Scientist: A tyrosine at the end of a helix sits among phenylalanines and basic side chains on our target, the transcription antitermination protein NusB from Staphylococcaceae.

The target sequence is: MKRHEQRKKAFQLLFQTDKNVVELKEARFYEVYQTETFVKSVVDYYIHNQEKVNDEISRYLTGYTIERISKVERNILRLAVSELQSHGAPVKVVIDEAIKLAKNYGDKDSHRFVNGVLKNFAVQNEG

The starting 91-residue minibinder is: QSVDVDKELDKIKAANIPELKKAVVYWKKRYNKAKADPNKSEKLVEQLEELYDESYNFLLVKQAREQHRKEKKLRKAIKRALGLPLTPDDQ

Here is the predicted structure of the unmutated complex.
């Protein structure tokens, strides 16, 4: 499975399990989580570090709470931050992939919002 | 037999919730039929799986978007009725 498709599946797993509405093992694409090491590691990182990841995202949400931004936007951000912190992936690659997800699944402005939040992680991780 | 995946994905992305419910049923049937047919190409099976997966994904996304919009409208109405100020989060 190509890495772009792995990110789409990881996003969908986080999307479905958001607020524990669906248990991970009951989520569609759970078999991908079981078979793709990248998907498993990023999803597990978020599951085990939810408070940390959400707090870091929240620092850059001016006038919004993470629970009140769109479900698409918050779970793209959770995926991106979890990939950065679990794999040390290049920040530019992670931002570019997050923008692709936001253009695909978000509304017309979601990619600008996601980029605006994630660029703050570029300053932290490169410095 | 061949499918223009990009054209069908554009339709799925543009579809409303009732159209997506129909698309999920349609692409699931196409995928299951192709998977069971030993004479079908593996590429066709993968293309139909993508269309089934994406029709389901967009259904979930658009349902969540609609729910989010309804929740924002309700919150605004309650705050207005109580004389409470709106915040950027309410928009």
């Amino acid at each position: 499975m190509k890495r772009h498709e792995q990110r789409k599946k990881a996003f969908q797993l986080l999307f479905q399990t958001d607020k524990n509405v669906v248990e991970l093992k009951e989520a569609r694409f759970y078999e991908v989580y079981q078979t793709e090491t990248f998907v498993k590691s990023v999803v597990d990182y978020y599951i085990h570090n939810q408070e940390k990841v959400n707090d870091e995202i929240s620092r850059y949400l001016t006038g919004y709470t993470i629970e009140r931004i769109s479900k698409v936007e918050r779970n793209i951000l959770r995926l991106a931050v979890s990939e950065l912190q679990s794999h040390g992936a290049p920040v530019k690659v992670v931002i570019d992939e997050a923008i692709k997800l936001a253009k695909n699944y978000g509304d017309k402005d979601s990619h600008r919002f996601v980029n605006g939040v994630l660029k703050n992680f570029a300053v932290q991780n490169e410095g | 037999q061949s499918v223009d995946v990009d054209k069908e994905l554009d339709k799925i992305k543009a579809a409303n919730i009732p159209e997506l419910k129909k698309a999920v049923v349609y692409w699931k049937k196409r995928y299951n039929k192709a998977k069971a047919d030993p004479n079908k190409s593996e590429k066709l099976v993968e293309q139909l799986e993508e269309l089934y997966d994406e029709s389901y994904n967009f259904l979930l996304v658009k349902q969540a978007r609609e729910q989010h919009r309804k929740e924002k409208k309700l919150r605004k109405a309650i705050k207005r009725a109580l004389g409470l100020p709106l915040t950027p989060d309410d928009q």

How do they meet?

Colleague: All structures and changes in binding here are computed, not measured. The binder's third helix lies across the site, with Glu54, Asn57, Phe58, Val61 and Arg65 around that tyrosine, the target's Tyr105. Each variant is built on the best design so far, the incumbent.

Scientist: Does changing the binder's Tyr56 to Leu and Phe58 to Lys gain or lose affinity?

Colleague: It is predicted to lose a great deal. Tyr56 rests against target Arg28, and Phe58 against target Asn104 and Tyr105. With both rings gone, no reliable complex emerges, and either substitution could be responsible.

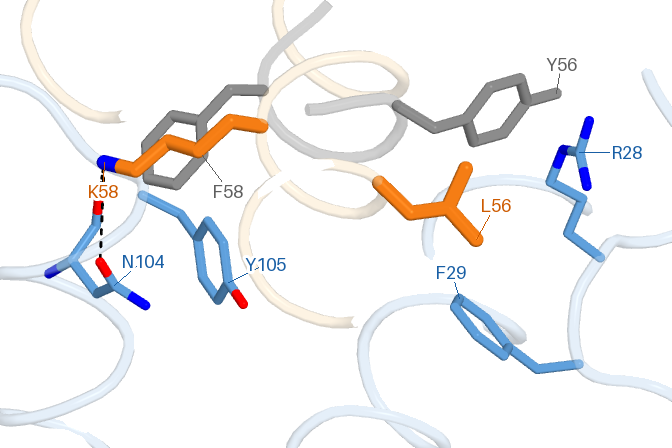
Tyr56 to Leu and Phe58 to Lys near target Arg28, Phe29, Asn104 and Tyr105, with old side chains gray, new ones orange and target residues blue. The close-ups each come from a single predicted structure, whose polar contacts are dashed; the discussion ignores those that don't recur across predictions.

Scientist: Which binds more tightly, the incumbent or a variant with just Phe58 to Arg?

Colleague: The incumbent, by a wide predicted margin. Again the binder has no dependable placement. A flexible, charged side chain is probably a poor replacement for a hydrophobic ring against target Tyr105.

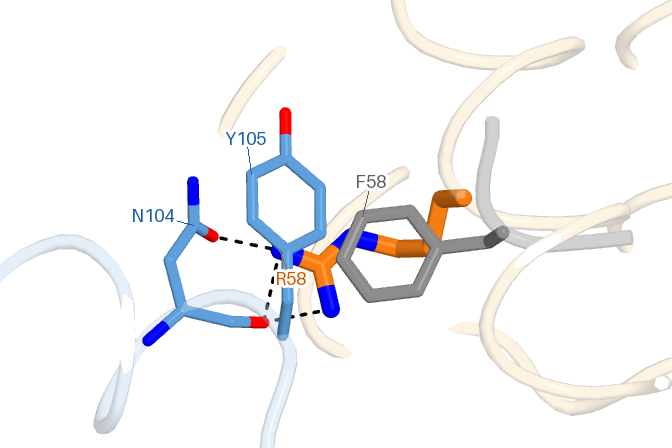
Phe58 to Arg beside target Asn104 and Tyr105.

Scientist: Is Tyr56 to Phe favourable?

Colleague: Yes, in the prediction, and it becomes the incumbent. The ring keeps target Arg28 and adds Gln16 and Phe29, while binder Leu60 reaches target Phe15. Shedding the hydroxyl may let the ring settle more closely.

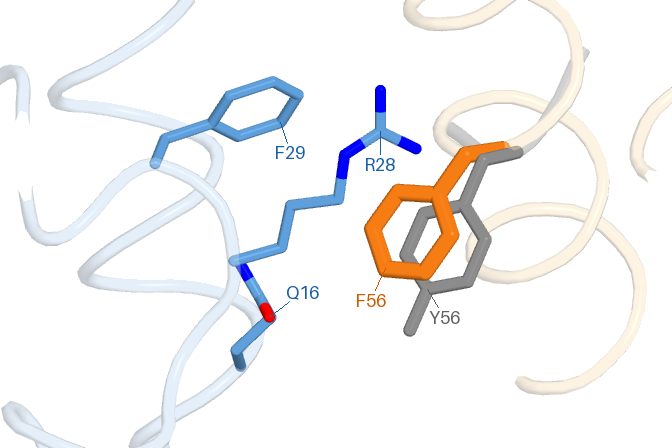
Tyr56 to Phe among target Gln16, Arg28 and Phe29.

Scientist: Does Asp89 to Glu, in the binder's tail loop, gain or lose affinity?

Colleague: Neither, as modelled. Both acids touch target Tyr64 and form a salt bridge with Arg68. Glutamate adds hydrogen bonds to target Thr65, but binder Asp90 loses its own bridge to Arg68, perhaps cancelling the benefit.

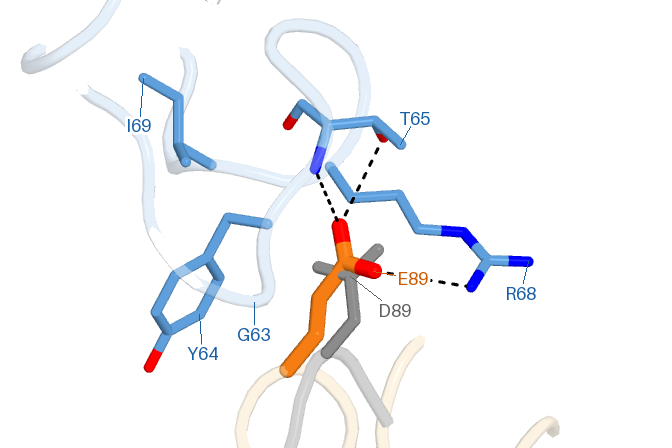
Asp89 to Glu near target Tyr64, Thr65 and Arg68.

Scientist: Compare Glu66 to Lys with the incumbent: which binds more tightly?

Colleague: They are predicted to be equivalent. Although this position is on the third helix, neither side chain holds a contact with the target, which may be why reversing the charge matters little.

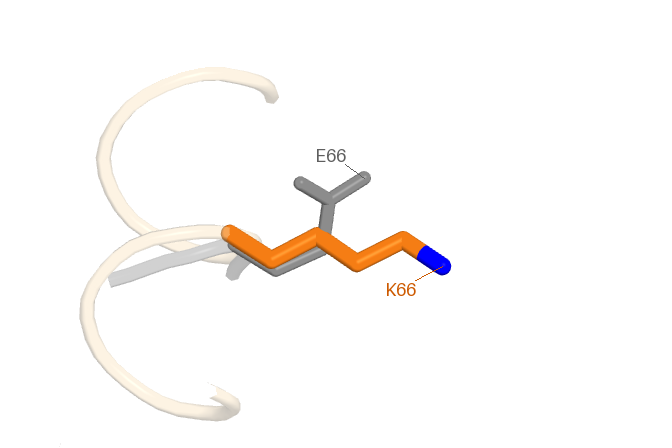
Glu66 to Lys, with no target residue close enough to draw.

Scientist: Is Glu54 to Lys a favourable change?

Colleague: No, it is predicted to be strongly unfavourable. Glu54 forms a salt bridge with target Lys8 and a hydrogen bond with Tyr105. The variant has no convincing bound arrangement, plausibly because lysine cannot replace those bonds and would repel Lys8.

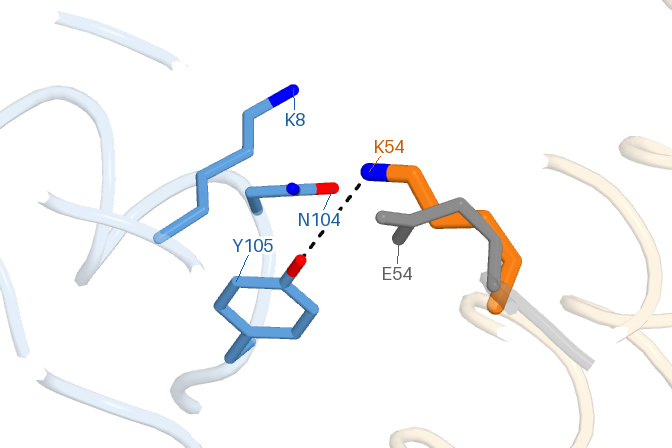
Glu54 to Lys near target Lys8, Asn104 and Tyr105.

Scientist: Does Asp53 to Phe with Arg75 to Lys gain or lose?

Colleague: Computed affinity hardly moves. Position 53 trades salt bridges with target Lys9 and Arg28 for packing against Lys8, Lys9 and Gln12, keeping Phe29. Binder Glu49 takes over the bridge to Lys9, possibly compensating. Lys75, like the arginine, faces the like charge of target Arg68.

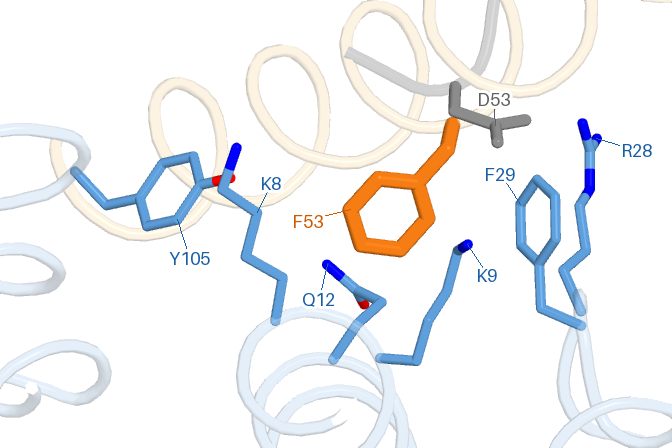
Asp53 to Phe among target Lys8, Lys9, Gln12, Arg28 and Phe29.

Scientist: Which holds tighter, the incumbent or Lys13 to Leu with Arg65 to Met?

Colleague: The prediction favours the incumbent. Lys13, on the first helix, grazes target Asn104, whereas leucine makes no lasting contact. Met65 gives up arginine's hydrogen bond to the backbone of target Tyr105 and only brushes Tyr105 and Asp107. The two effects cannot be separated.

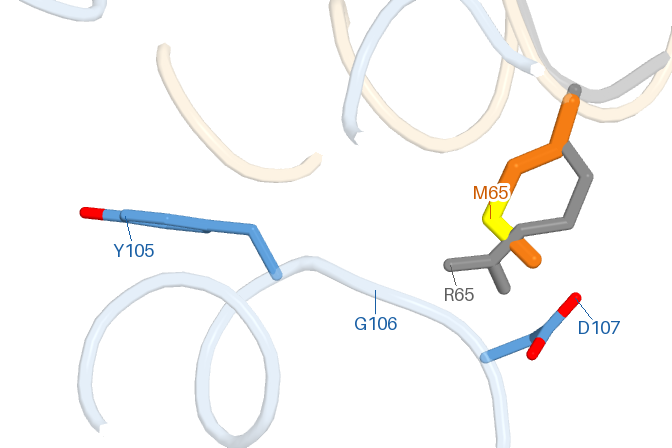
Arg65 to Met near target Tyr105, Gly106 and Asp107.

Scientist: Is Asp53 to Ser with Pro88 to Asp favourable?

Colleague: It is predicted to be neutral. Serine loses both salt bridges but hydrogen-bonds to target Lys9, and binder Glu49 again pairs with that lysine. In the loop, Asp88 gives up only proline's faint touch on target Tyr64.

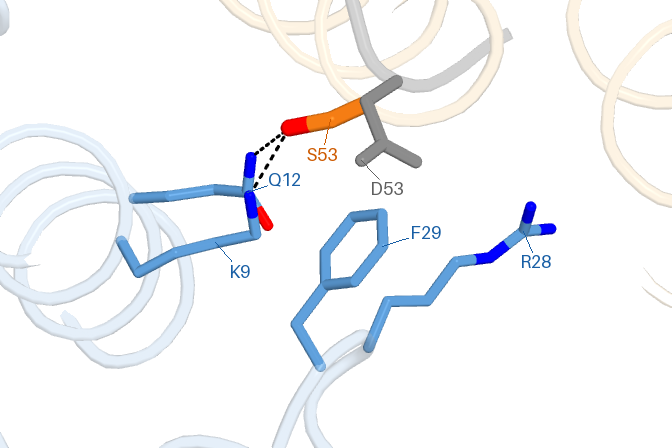
Asp53 to Ser near target Lys9, Arg28 and Phe29.

Scientist: Does Lys40 to Ala gain or lose affinity?

Colleague: Neither is expected. This binder loop position has no persistent contact with the target before or after.

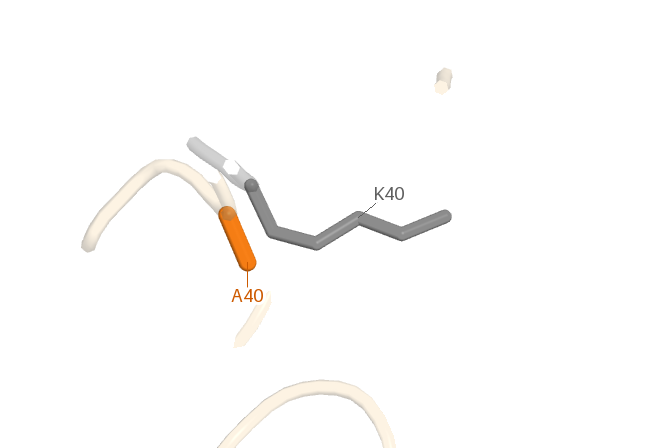
Lys40 to Ala, with no target residue within drawing range.

Scientist: Set Asp53 to Glu with Asp89 to Trp against the incumbent. Which binds better?

Colleague: The incumbent, as modelled. Glu53 keeps the bridge to target Lys9 but not to Arg28. Trp89 stays against target Tyr64 but loses Arg68, and binder Phe56 slips off target Gln16 and Phe29. These losses may add up, though neither substitution is isolated.

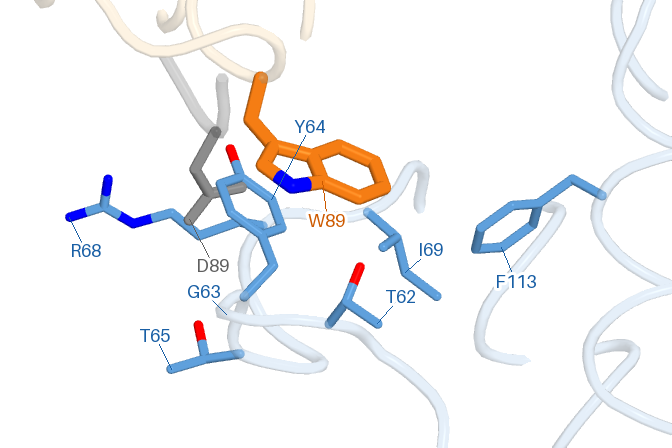
Asp89 to Trp near target Tyr64, Thr65 and Arg68.

Scientist: Is Glu54 to Leu with Arg75 to Val favourable?

Colleague: No, predicted binding is far worse, and the placement becomes unreliable. Leucine cannot make glutamate's polar bonds to target Lys8 and Tyr105. Removing Arg75 from beside target Arg68 may also matter, but the earlier lysine result points toward position 54.

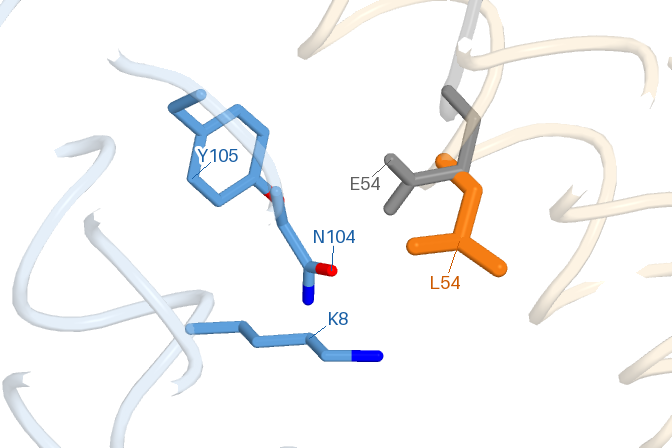
Glu54 to Leu beside target Lys8, Asn104 and Tyr105.

Scientist: Does Asn57 to Ile with Asp89 to Ala gain or lose?

Colleague: Predicted affinity stays about level. Isoleucine touches the same target residues, Gln12, Phe29 and Tyr105, without asparagine's hydrogen bond to Tyr105. Ala89 keeps target Tyr64 but loses the bridge to Arg68. Neither polar link seems essential, at least in this pairing.

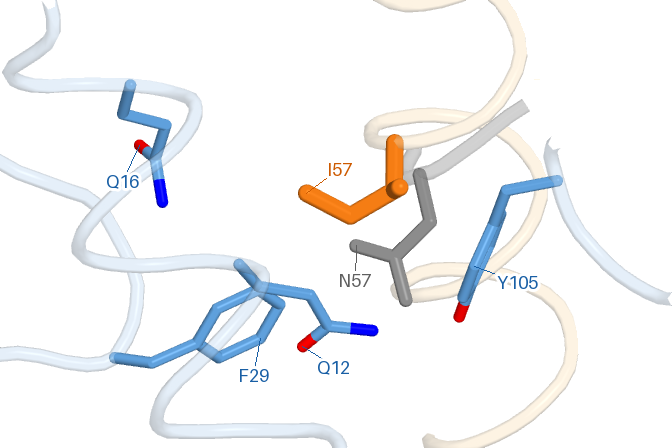
Asn57 to Ile among target Gln12, Phe29 and Tyr105.

Scientist: Which binds more tightly, the incumbent or Phe56 to Trp with Leu60 to Tyr?

Colleague: The incumbent is far ahead in the prediction. Trp56 still meets target Gln16, Arg28 and Phe29, and Tyr60 still meets Phe15 and Gln16. Farther along, however, binder Val61 loses target Val72 and binder Ala64 loses target Lys71. The added bulk may prop the helix away from the surface.

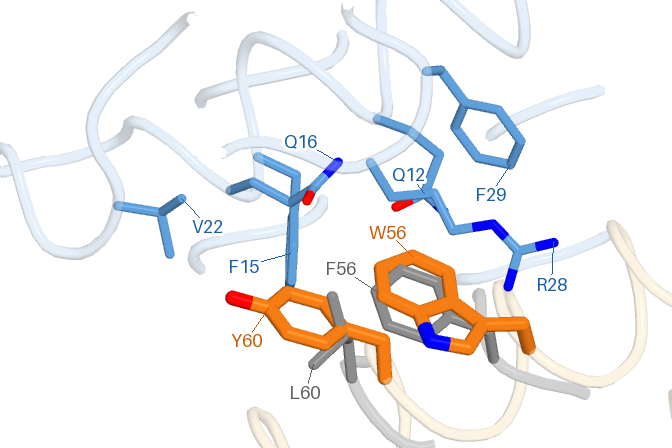
Phe56 to Trp and Leu60 to Tyr near target Phe15, Gln16, Arg28 and Phe29.

Scientist: Is Leu60 to Ser favourable?

Colleague: It comes out neutral in the model. Leucine's packing against target Phe15 and Gln16 gives way to a hydrogen bond with Gln12, which binder Phe56 now also touches. The new contacts may offset the lost ones.

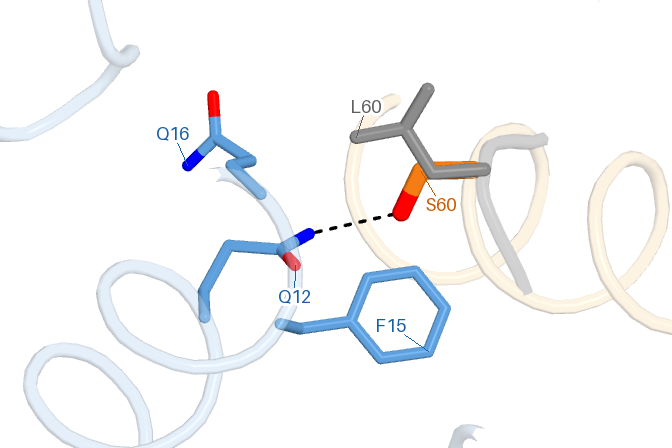
Leu60 to Ser near target Gln12, Phe15 and Gln16.

Scientist: Does Asn57 to Phe with Arg65 to Gln gain or lose affinity?

Colleague: It is predicted to gain, and becomes the incumbent. Phe57 keeps target Gln12 and Tyr105, leaves Phe29, and reaches Phe11 and Phe15. Both positions lose their hydrogen bonds to Tyr105, which Gln65 only skims. Binder Asp89 gains hydrogen bonds to the backbone of target Gly63 and Thr65, while Phe56 lets go of target Gln16 and Phe29. Aromatic packing by Phe57 is a plausible cause, but neither substitution appears alone.

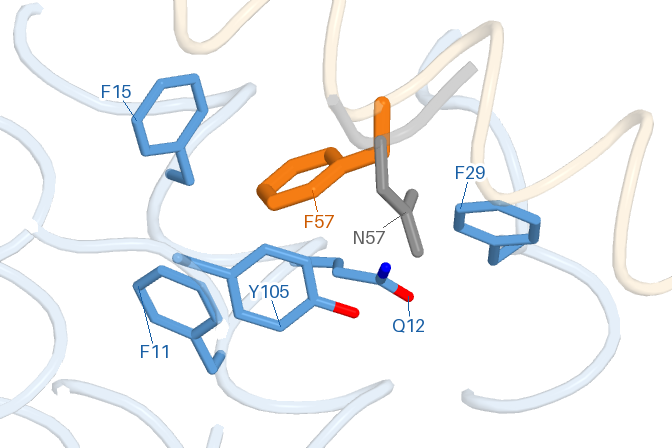
Asn57 to Phe among target Phe11, Gln12, Phe15, Phe29 and Tyr105.

Scientist: Which design is best overall?

Colleague: That one, carrying Tyr56 to Phe, Asn57 to Phe and Arg65 to Gln. Its modelled interface is confident, and it is predicted to bind far better than the start.

Its sequence is: QSVDVDKELDKIKAANIPELKKAVVYWKKRYNKAKADPNKSEKLVEQLEELYDESFFFLLVKQAQEQHRKEKKLRKAIKRALGLPLTPDDQ

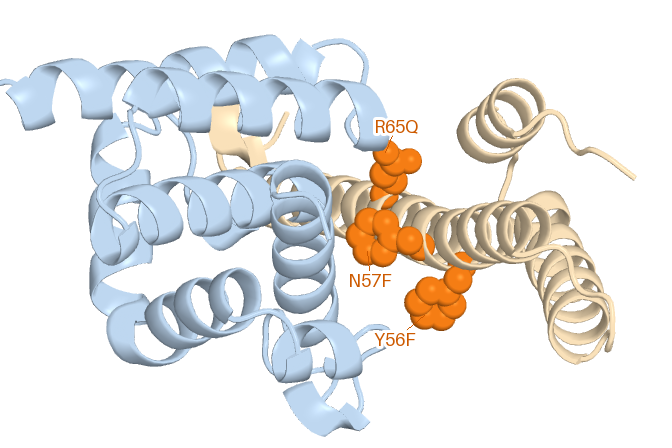
The final complex, with the target pale blue, the binder pale orange and side chains that differ from the start as orange spheres.

Scientist: So what does this target want from a binder?

Colleague: The predictions favour a helix with Glu54 bonding to target Lys8 and Tyr105, and Phe58 lying against Tyr105. They prefer phenylalanine to tyrosine at binder position 56, beside target Arg28. They also favour Phe57 among target Phe11, Phe15 and Tyr105, at least alongside Gln65. Binder Val61 and Ala64 extend the packing, and the acidic tail pairs with target Arg68, though neither feature is shown to be necessary.

Binder positions 40 and 66 look permissive, 60 accepts serine, and 53 and 89 tolerate several side chains, though not Glu53 with Trp89. The predictions also disfavour Leu13 with Met65. Above all, they argue against removing the acid at 54, putting a positive charge at 58, or enlarging 56 and 60 together.